The target is a type II toxin-antitoxin system RatA family toxin from an Acetobacteraceae bacterium.

Target sequence: MATVKESKVTPYSAEEFFALVADVGTYPDFLPWCIGAKITPIKEDEFLGAMTIGNGMLKESYESHVHLYPHEKIISTSKDGPFKSLRNEWCFKDLPEGGCLVECRVDFEFRSIILGKLAGGLFAENSRKMIQAFIDRAVEKYGKR

Starting binder: NSEEEGEKISKEGVDAIKEYKKEKNYKKTIKKLKKIQKKLKKVGNRRFRIFFAFLLAIFYSLQ

Predicted starting complex, target first:
């Protein structure tokens, strides 16, 4: 089991940043690793997200289970594909002076011990870039602040 | 069987990543991972296919 934690203060509100992260269907529009997304609703604040990754003919899909806690938290879990367990938690907290604190946590374990030892660091490095990817999207959608 | 063949092909992936860690050559590593992905697609082993799809995505996002 490995854990990656990152946090950043952003000029966008918790509601605004939550909306960006919760809108999984739009991920193919701005995440270069993601070329497709399919949402299957379960309840009002719960869905399955099937993400397609790759390029051209070399593409694969995997599924995550997503729970929304509006404006506060988003929890994604998966045991699909190479992951024995994958848990991603986003937390958003409005700041008194405006903007919000965004925290992103990824806990993961690969099914293959050998492949996990080999690739875990690369996966962790990529996971640390997630908050900035969504900040760049926020500039595009809401404007620079 | 497809699991056994998938593990043999995945060893090529292990070697490619070890080589990347020494040389830090994105293009060479992407090229090798694409070949590995093609081999895995013929075998049909989903677990390894998705693993190497993630690796490819990571390398595209890191360059």
């Amino acid at each position: 089991m490995a854990t990656v934690k990152e946090s950043k203060v952003t000029p966008y509100s918790a509601e605004e940043f939550f909306a960006l992260v919760a809108d999984v269907g739009t991920y193919p529009d701005f995440l270069p690793w993601c070329i497709g997304a399919k949402i299957t609703p379960i309840k009002e604040d719960e869905f399955l997200g099937a993400m397609t990754i790759g390029n051209g003919m070399l593409k694969e899909s995997y599924e995550s289970h997503v729970h929304l806690y509006p404006h506060e938290k988003i929890i994604s879990t998966s045991k699909d594909g190479p992951f024995k367990s994958l848990r991603n938690e986003w937390c958003f907290k409005d700041l008194p002076e405006g903007g919000c604190l965004v925290e992103c946590r990824v806990d993961f374990e690969f099914r293959s011990i050998i492949l996990g030892k080999l690739a875990g660091g690369l996966f962790a490095e990529n996971s640390r870039k997630m908050i900035q990817a969504f900040i760049d999207r926020a500039v595009e959608k809401y404007g620079k602040r | 069987n497809s699991e056994e063949e998938g593990e043999k092909i995945s060893k090529e992936g292990v070697d490619a990543i070890k080589e990347y860690k020494k040389e830090k050559n994105y293009k060479k590593t992407i090229k090798k991972l694409k070949k590995i992905q093609k081999k895995l697609k013929k075998v049909g082993n989903r677990r390894f296919r998705i693993f190497f799809a993630f690796l490819l995505a990571i390398f595209y996002s890191l360059q």

Nothing here is measured: all structures and binding outcomes are predictions.

The first trial, F59L, is computed to be about neutral, so the starting binder remains the parent sequence. Binder F59, in helix 3, rests against target L122, whereas leucine only grazes it. The ring's extra contact apparently contributes little.

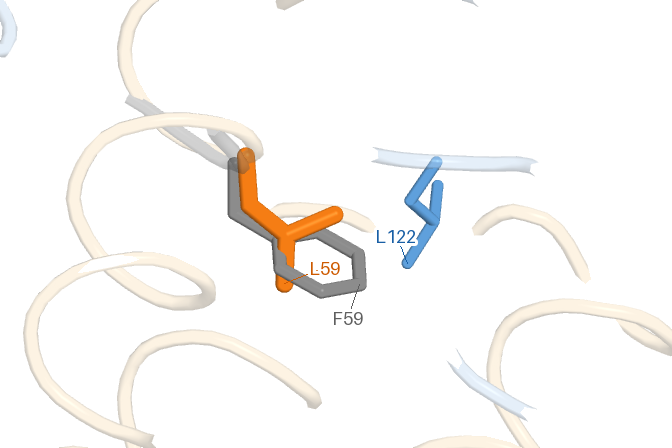
F59L beside target L122, with the old side chain in gray, the new one in orange and the target in blue. Each close-up shows one of several predicted models, with close polar atoms joined by dashes; the description keeps to bonds found in a majority of the models.

I17L is computed to be favorable and is carried forward. In binder helix 1, isoleucine touches target L118 and L122, while leucine keeps only L118. However, binder V14 gains target I114 and L115, and binder K21 adds contact with L118. Moving the side chain's branch point may let helix 1 settle better against this hydrophobic target helix.

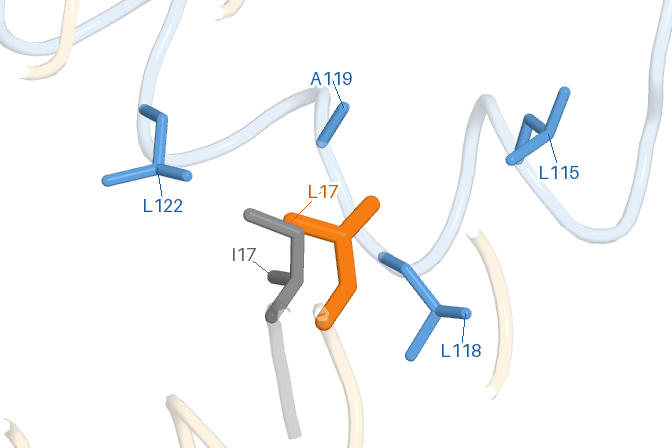
I17L with target L115, L118, A119 and L122.

The combination K38L/F48H/A53E is computed to be unfavorable. In binder helix 2, position 38 shifts from target L58 to M57. In helix 3, histidine loses the contact F48 makes with target L115, and position 53 goes from touching target I53 and E60 to touching I53 and L58. Putting a charge against those two hydrophobic residues could be costly, though no mutation is isolated here.

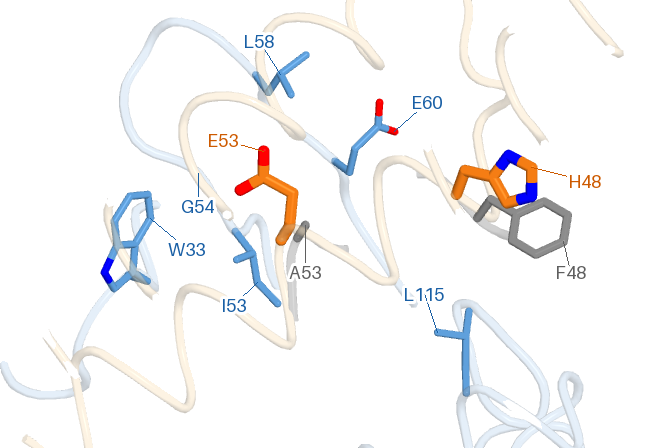
A53E and F48H with target W33, I53, G54, L58, E60 and L115.

K34L/A53P/I58V is computed to be strongly unfavorable, and the binder can no longer be placed reliably on the target. In the parent sequence, K34 meets target L58, A53 meets target I53 and E60, and I58 meets target L122, F123 and N126. Proline in the middle of helix 3 is a plausible culprit because it breaks backbone hydrogen bonding, but the other two mutations may contribute.

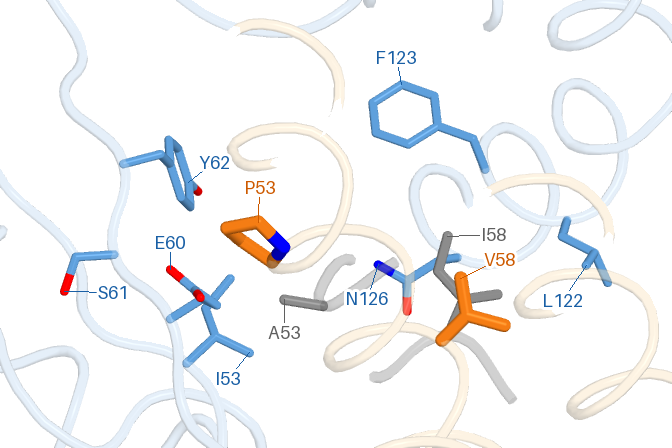
I58V and A53P with target I53, E60, S61, Y62, L122, F123 and N126.

A53V on its own is computed to be favorable and joins the parent sequence. Valine keeps target I53 and trades E60 for G54 and L58, while binder E7 gains a hydrogen bond to target S112. A modestly larger hydrocarbon probably fills this spot better, without the charge of glutamate or the backbone strain of proline.

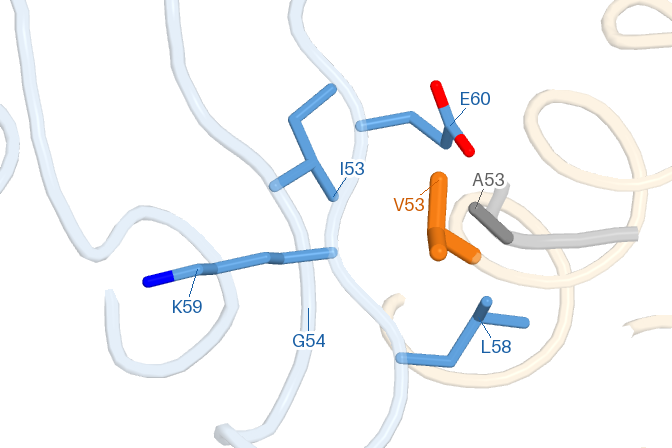
A53V with target I53, G54, L58, K59 and E60.

For R46L/R47A/F51H, the result is computed to be strongly unfavorable. No dependable bound arrangement emerges, so only the old contacts offer clues. Binder R46 forms salt bridges with target E60 and D80 and a hydrogen bond to the target's S61 backbone, none of which a leucine side chain can make. Binder R47 lies against target G81 and R111, and F51 nestles among target P82, F110, L115 and A119. Weakening a polar anchor and a hydrophobic one together may be too much.

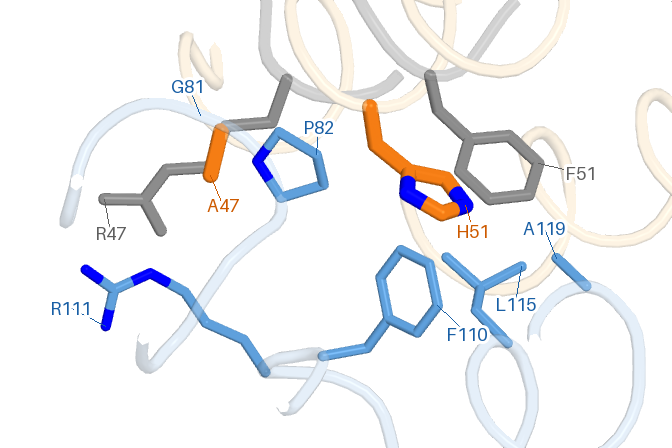
F51H and R47A with target G81, P82, F110, R111, L115 and A119.

I50V is computed to be strongly unfavorable. Isoleucine in binder helix 3 lies against target E60, G81 and P82, and valine keeps the last two but swaps E60 for D80. The shorter side chain may leave a gap, although this small shift hardly explains so large a penalty.

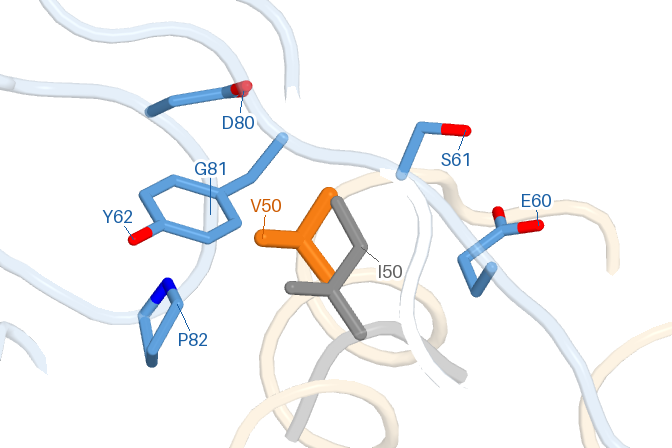
I50V with target E60, S61, Y62, D80, G81 and P82.

The charge reversal R47E is computed to be unfavorable. Binder R47 touches target G81 and R111, putting two positive charges close together. Glutamate removes that repulsion but touches G81 and P82, with no salt bridge to R111. Elsewhere, binder V14 loses target A119 and binder S61 loses a backbone hydrogen bond to target K129. Those losses may outweigh any electrostatic relief.

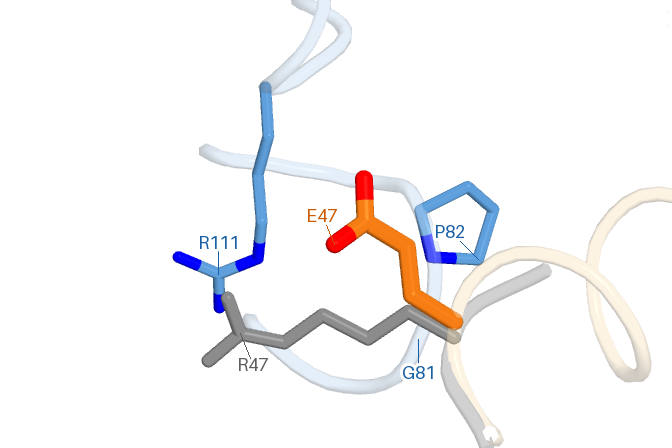
R47E with target G81, P82 and R111.

K34R/F54L/Y60W is computed to be unfavorable as well. Binder position 34 goes from brushing target M57 to contacting L58, and tryptophan reaches target W33, G54 and N55 where tyrosine has no lasting contact. At binder position 54, phenylalanine meets target I53, Y62, P82 and F83, while leucine meets F83 and F123. The added contacts do not bring a net gain, and the cost cannot be assigned to one mutation.

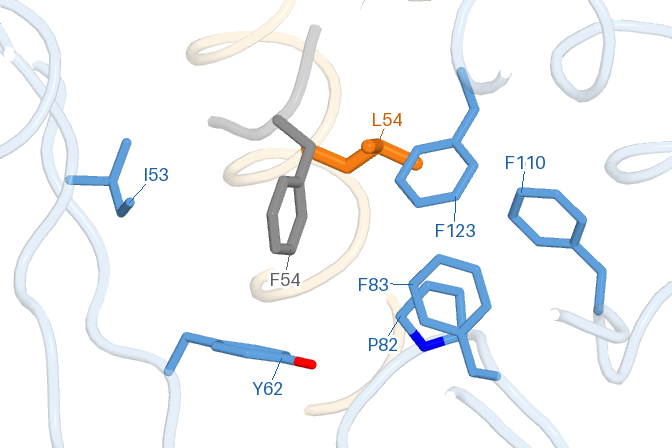
F54L with target I53, Y62, P82, F83, F110 and F123.

V14I/Q37Y/F54I is computed to be favorable, and all three mutations are kept. Binder position 14 retains target L118 and A119 with a larger side chain. In helix 2, tyrosine keeps target L58, gives up M57 and adds a hydrogen bond to target E60. Binder I54 keeps target P82 and F83 and exchanges I53 and Y62 for F123. An aromatic ring is therefore not essential at 54, though the gain may come from the other positions.

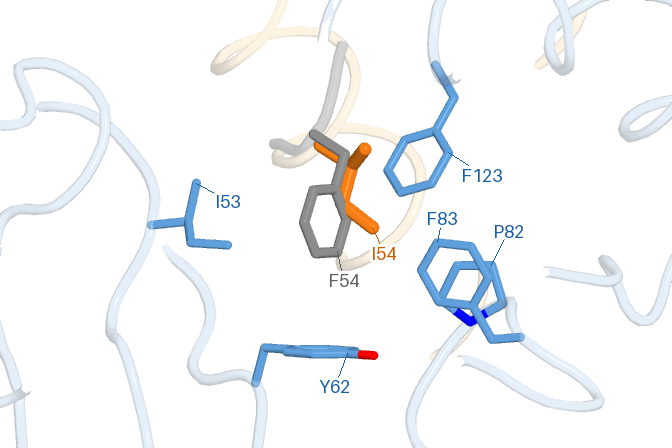
F54I with target I53, Y62, P82, F83 and F123.

Next, R47E/F48I/L56A is computed to be unfavorable. Binder E47 touches target G81 and R111 but loses arginine's contact with P82. Isoleucine at 48 only skims target L115, which phenylalanine contacts well, and position 56 shifts from target G54 to W33. Binder helix 1 also loses contacts with target A119 and L122. Looser hydrophobic packing along that target helix could explain the decline.

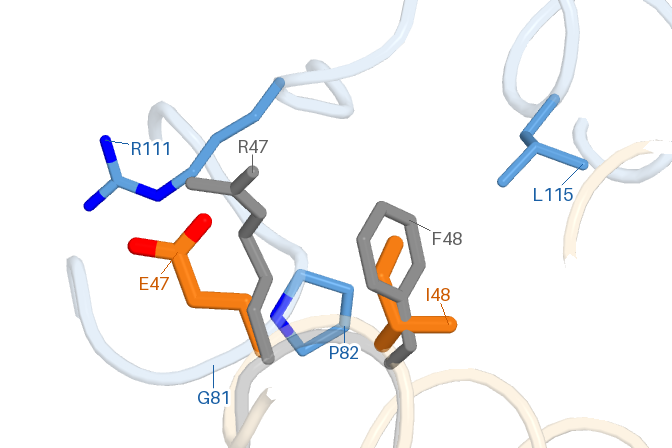
R47E and F48I with target G81, P82, R111 and L115.

S10E/L40A/R47E is computed to be strongly favorable and gives the new parent sequence. In binder helix 1, glutamate keeps serine's contact with target L115 and adds a hydrogen bond to target S112, which binder E7 gives up. Binder I14 gains target I114 and L115. Position 40 stays clear of the target with either side chain, while E47 lies against target G81, P82 and R111 without arginine's like-charge repulsion. Since R47E alone is unfavorable in an earlier parent sequence, any benefit it brings presumably depends on the surrounding mutations.

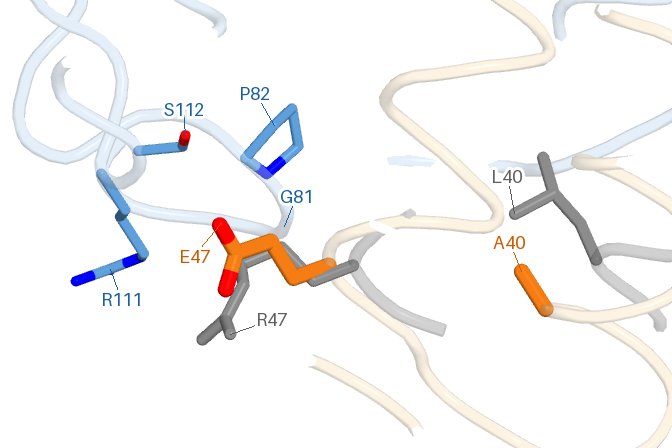
R47E and L40A with target G81, P82, R111 and S112.

R46P/F52L/L55D is computed to be strongly unfavorable. Proline gives up binder R46's salt bridge with target D80 and its hydrogen bond to the target's S61 backbone. Position 52 loses a faint contact with target L115, and aspartate at 55 brushes only target A119, where leucine brushes L122 too. Losing the arginine and adding a charge beside a hydrophobic surface are both likely costs, and a new salt bridge from binder E47 to target R111 does not compensate.

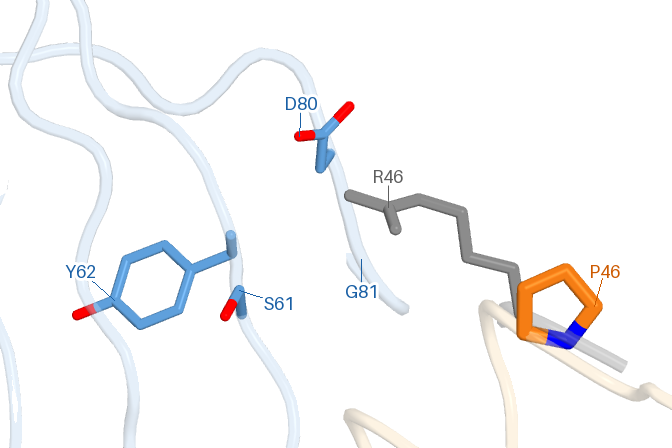
R46P with target S61, Y62, D80 and G81.

With A40G/E47R/A57P, the outcome is computed to be strongly unfavorable. The mutated positions keep their partners: none for 40, target G81, P82 and R111 for 47, and target W33 for 57. However, binder K21 and S61 lose hydrogen bonds to the target's L118 backbone and N126, respectively. Glycine and proline both tend to destabilize helices, so the trouble may lie in the binder's fold.

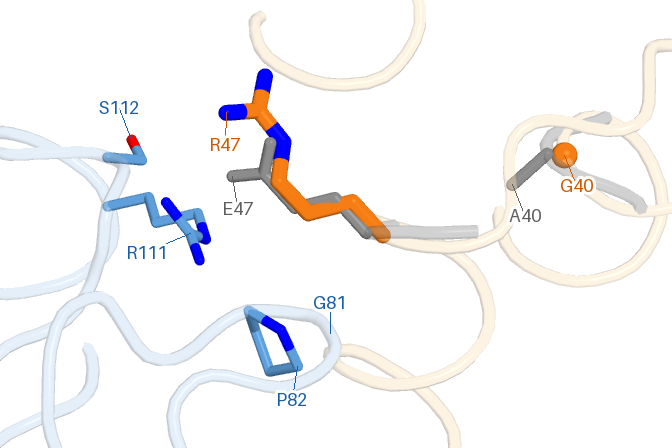
E47R and A40G with target G81, P82, R111 and S112.

G13V is computed to be strongly unfavorable. Valine in binder helix 1 makes fuller contact with target L115 than glycine does, but binder L17, Y37 and E47 lose their packing against target A119, E60 and R111, respectively. The added bulk may wedge the surfaces out of alignment.

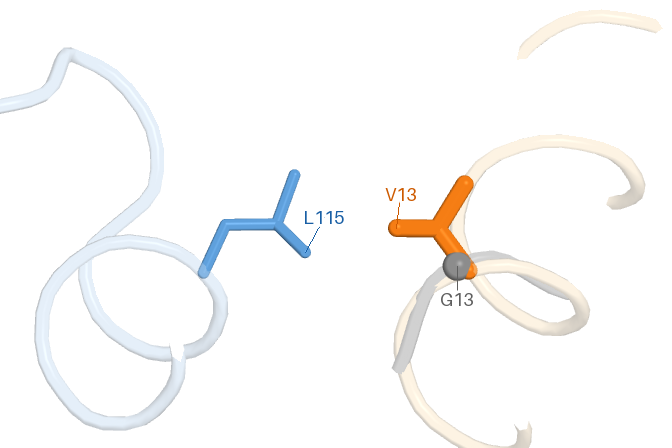
G13V with target L115.

Y20R is computed to be unfavorable. Both side chains reach from binder helix 1 to target L122, but with arginine, binder L17 loses target A119 and binder K21 loses L118, including the backbone hydrogen bond. An aromatic ring probably suits this leucine-rich surface better than a flexible, charged chain.

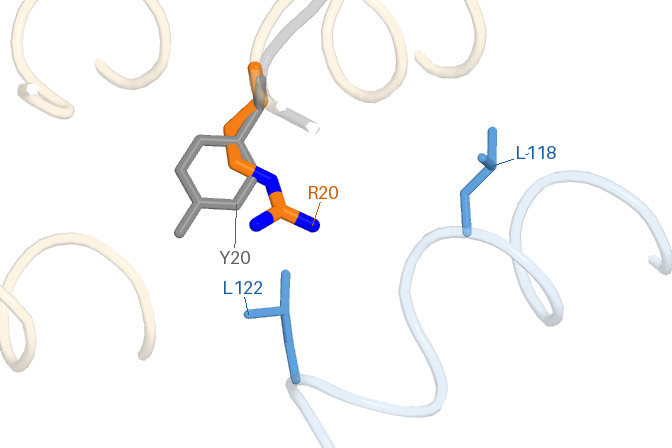
Y20R with target L118 and L122.

The best design overall carries S10E/V14I/I17L/Q37Y/L40A/R47E/A53V/F54I and is computed to be much more favorable than the start, with a confidently modelled interface.

Final binder: NSEEEGEKIEKEGIDALKEYKKEKNYKKTIKKLKKIYKKAKKVGNREFRIFFVILLAIFYSLQ

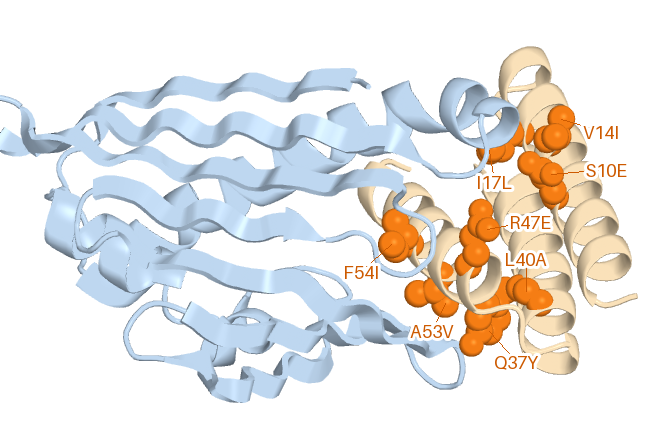
The final complex, with the target in pale blue, the binder in pale orange and the mutated side chains as orange spheres.

For this target, the predictions favor a hydrophobic face on binder helix 3. Isoleucine at 50 and valine at 53 have the most direct support, lying against target Y62 and P82 and against target I53 and L58, respectively. Binder F48, F51, I54 and I58 extend that face across target F83, F110, L115, A119, L122 and F123, while position 59 accepts phenylalanine or leucine. Binder helix 1 covers target I114 through L122 with I14, L17 and an aromatic Y20, and does better with glycine than valine at 13.

Around this core, the favored design pairs binder R46 with target D80, binder Y37 and R49 with target E60, and binder E10 with target S112. Glutamate at 47 is favored only in combination. The predictions argue against shortening I50, adding bulk at 13 or putting arginine at 20. Less certainly, since these mutations are only tried in groups, they also discourage prolines in helix 3, polar or charged residues on its hydrophobic face, and the loss of R46.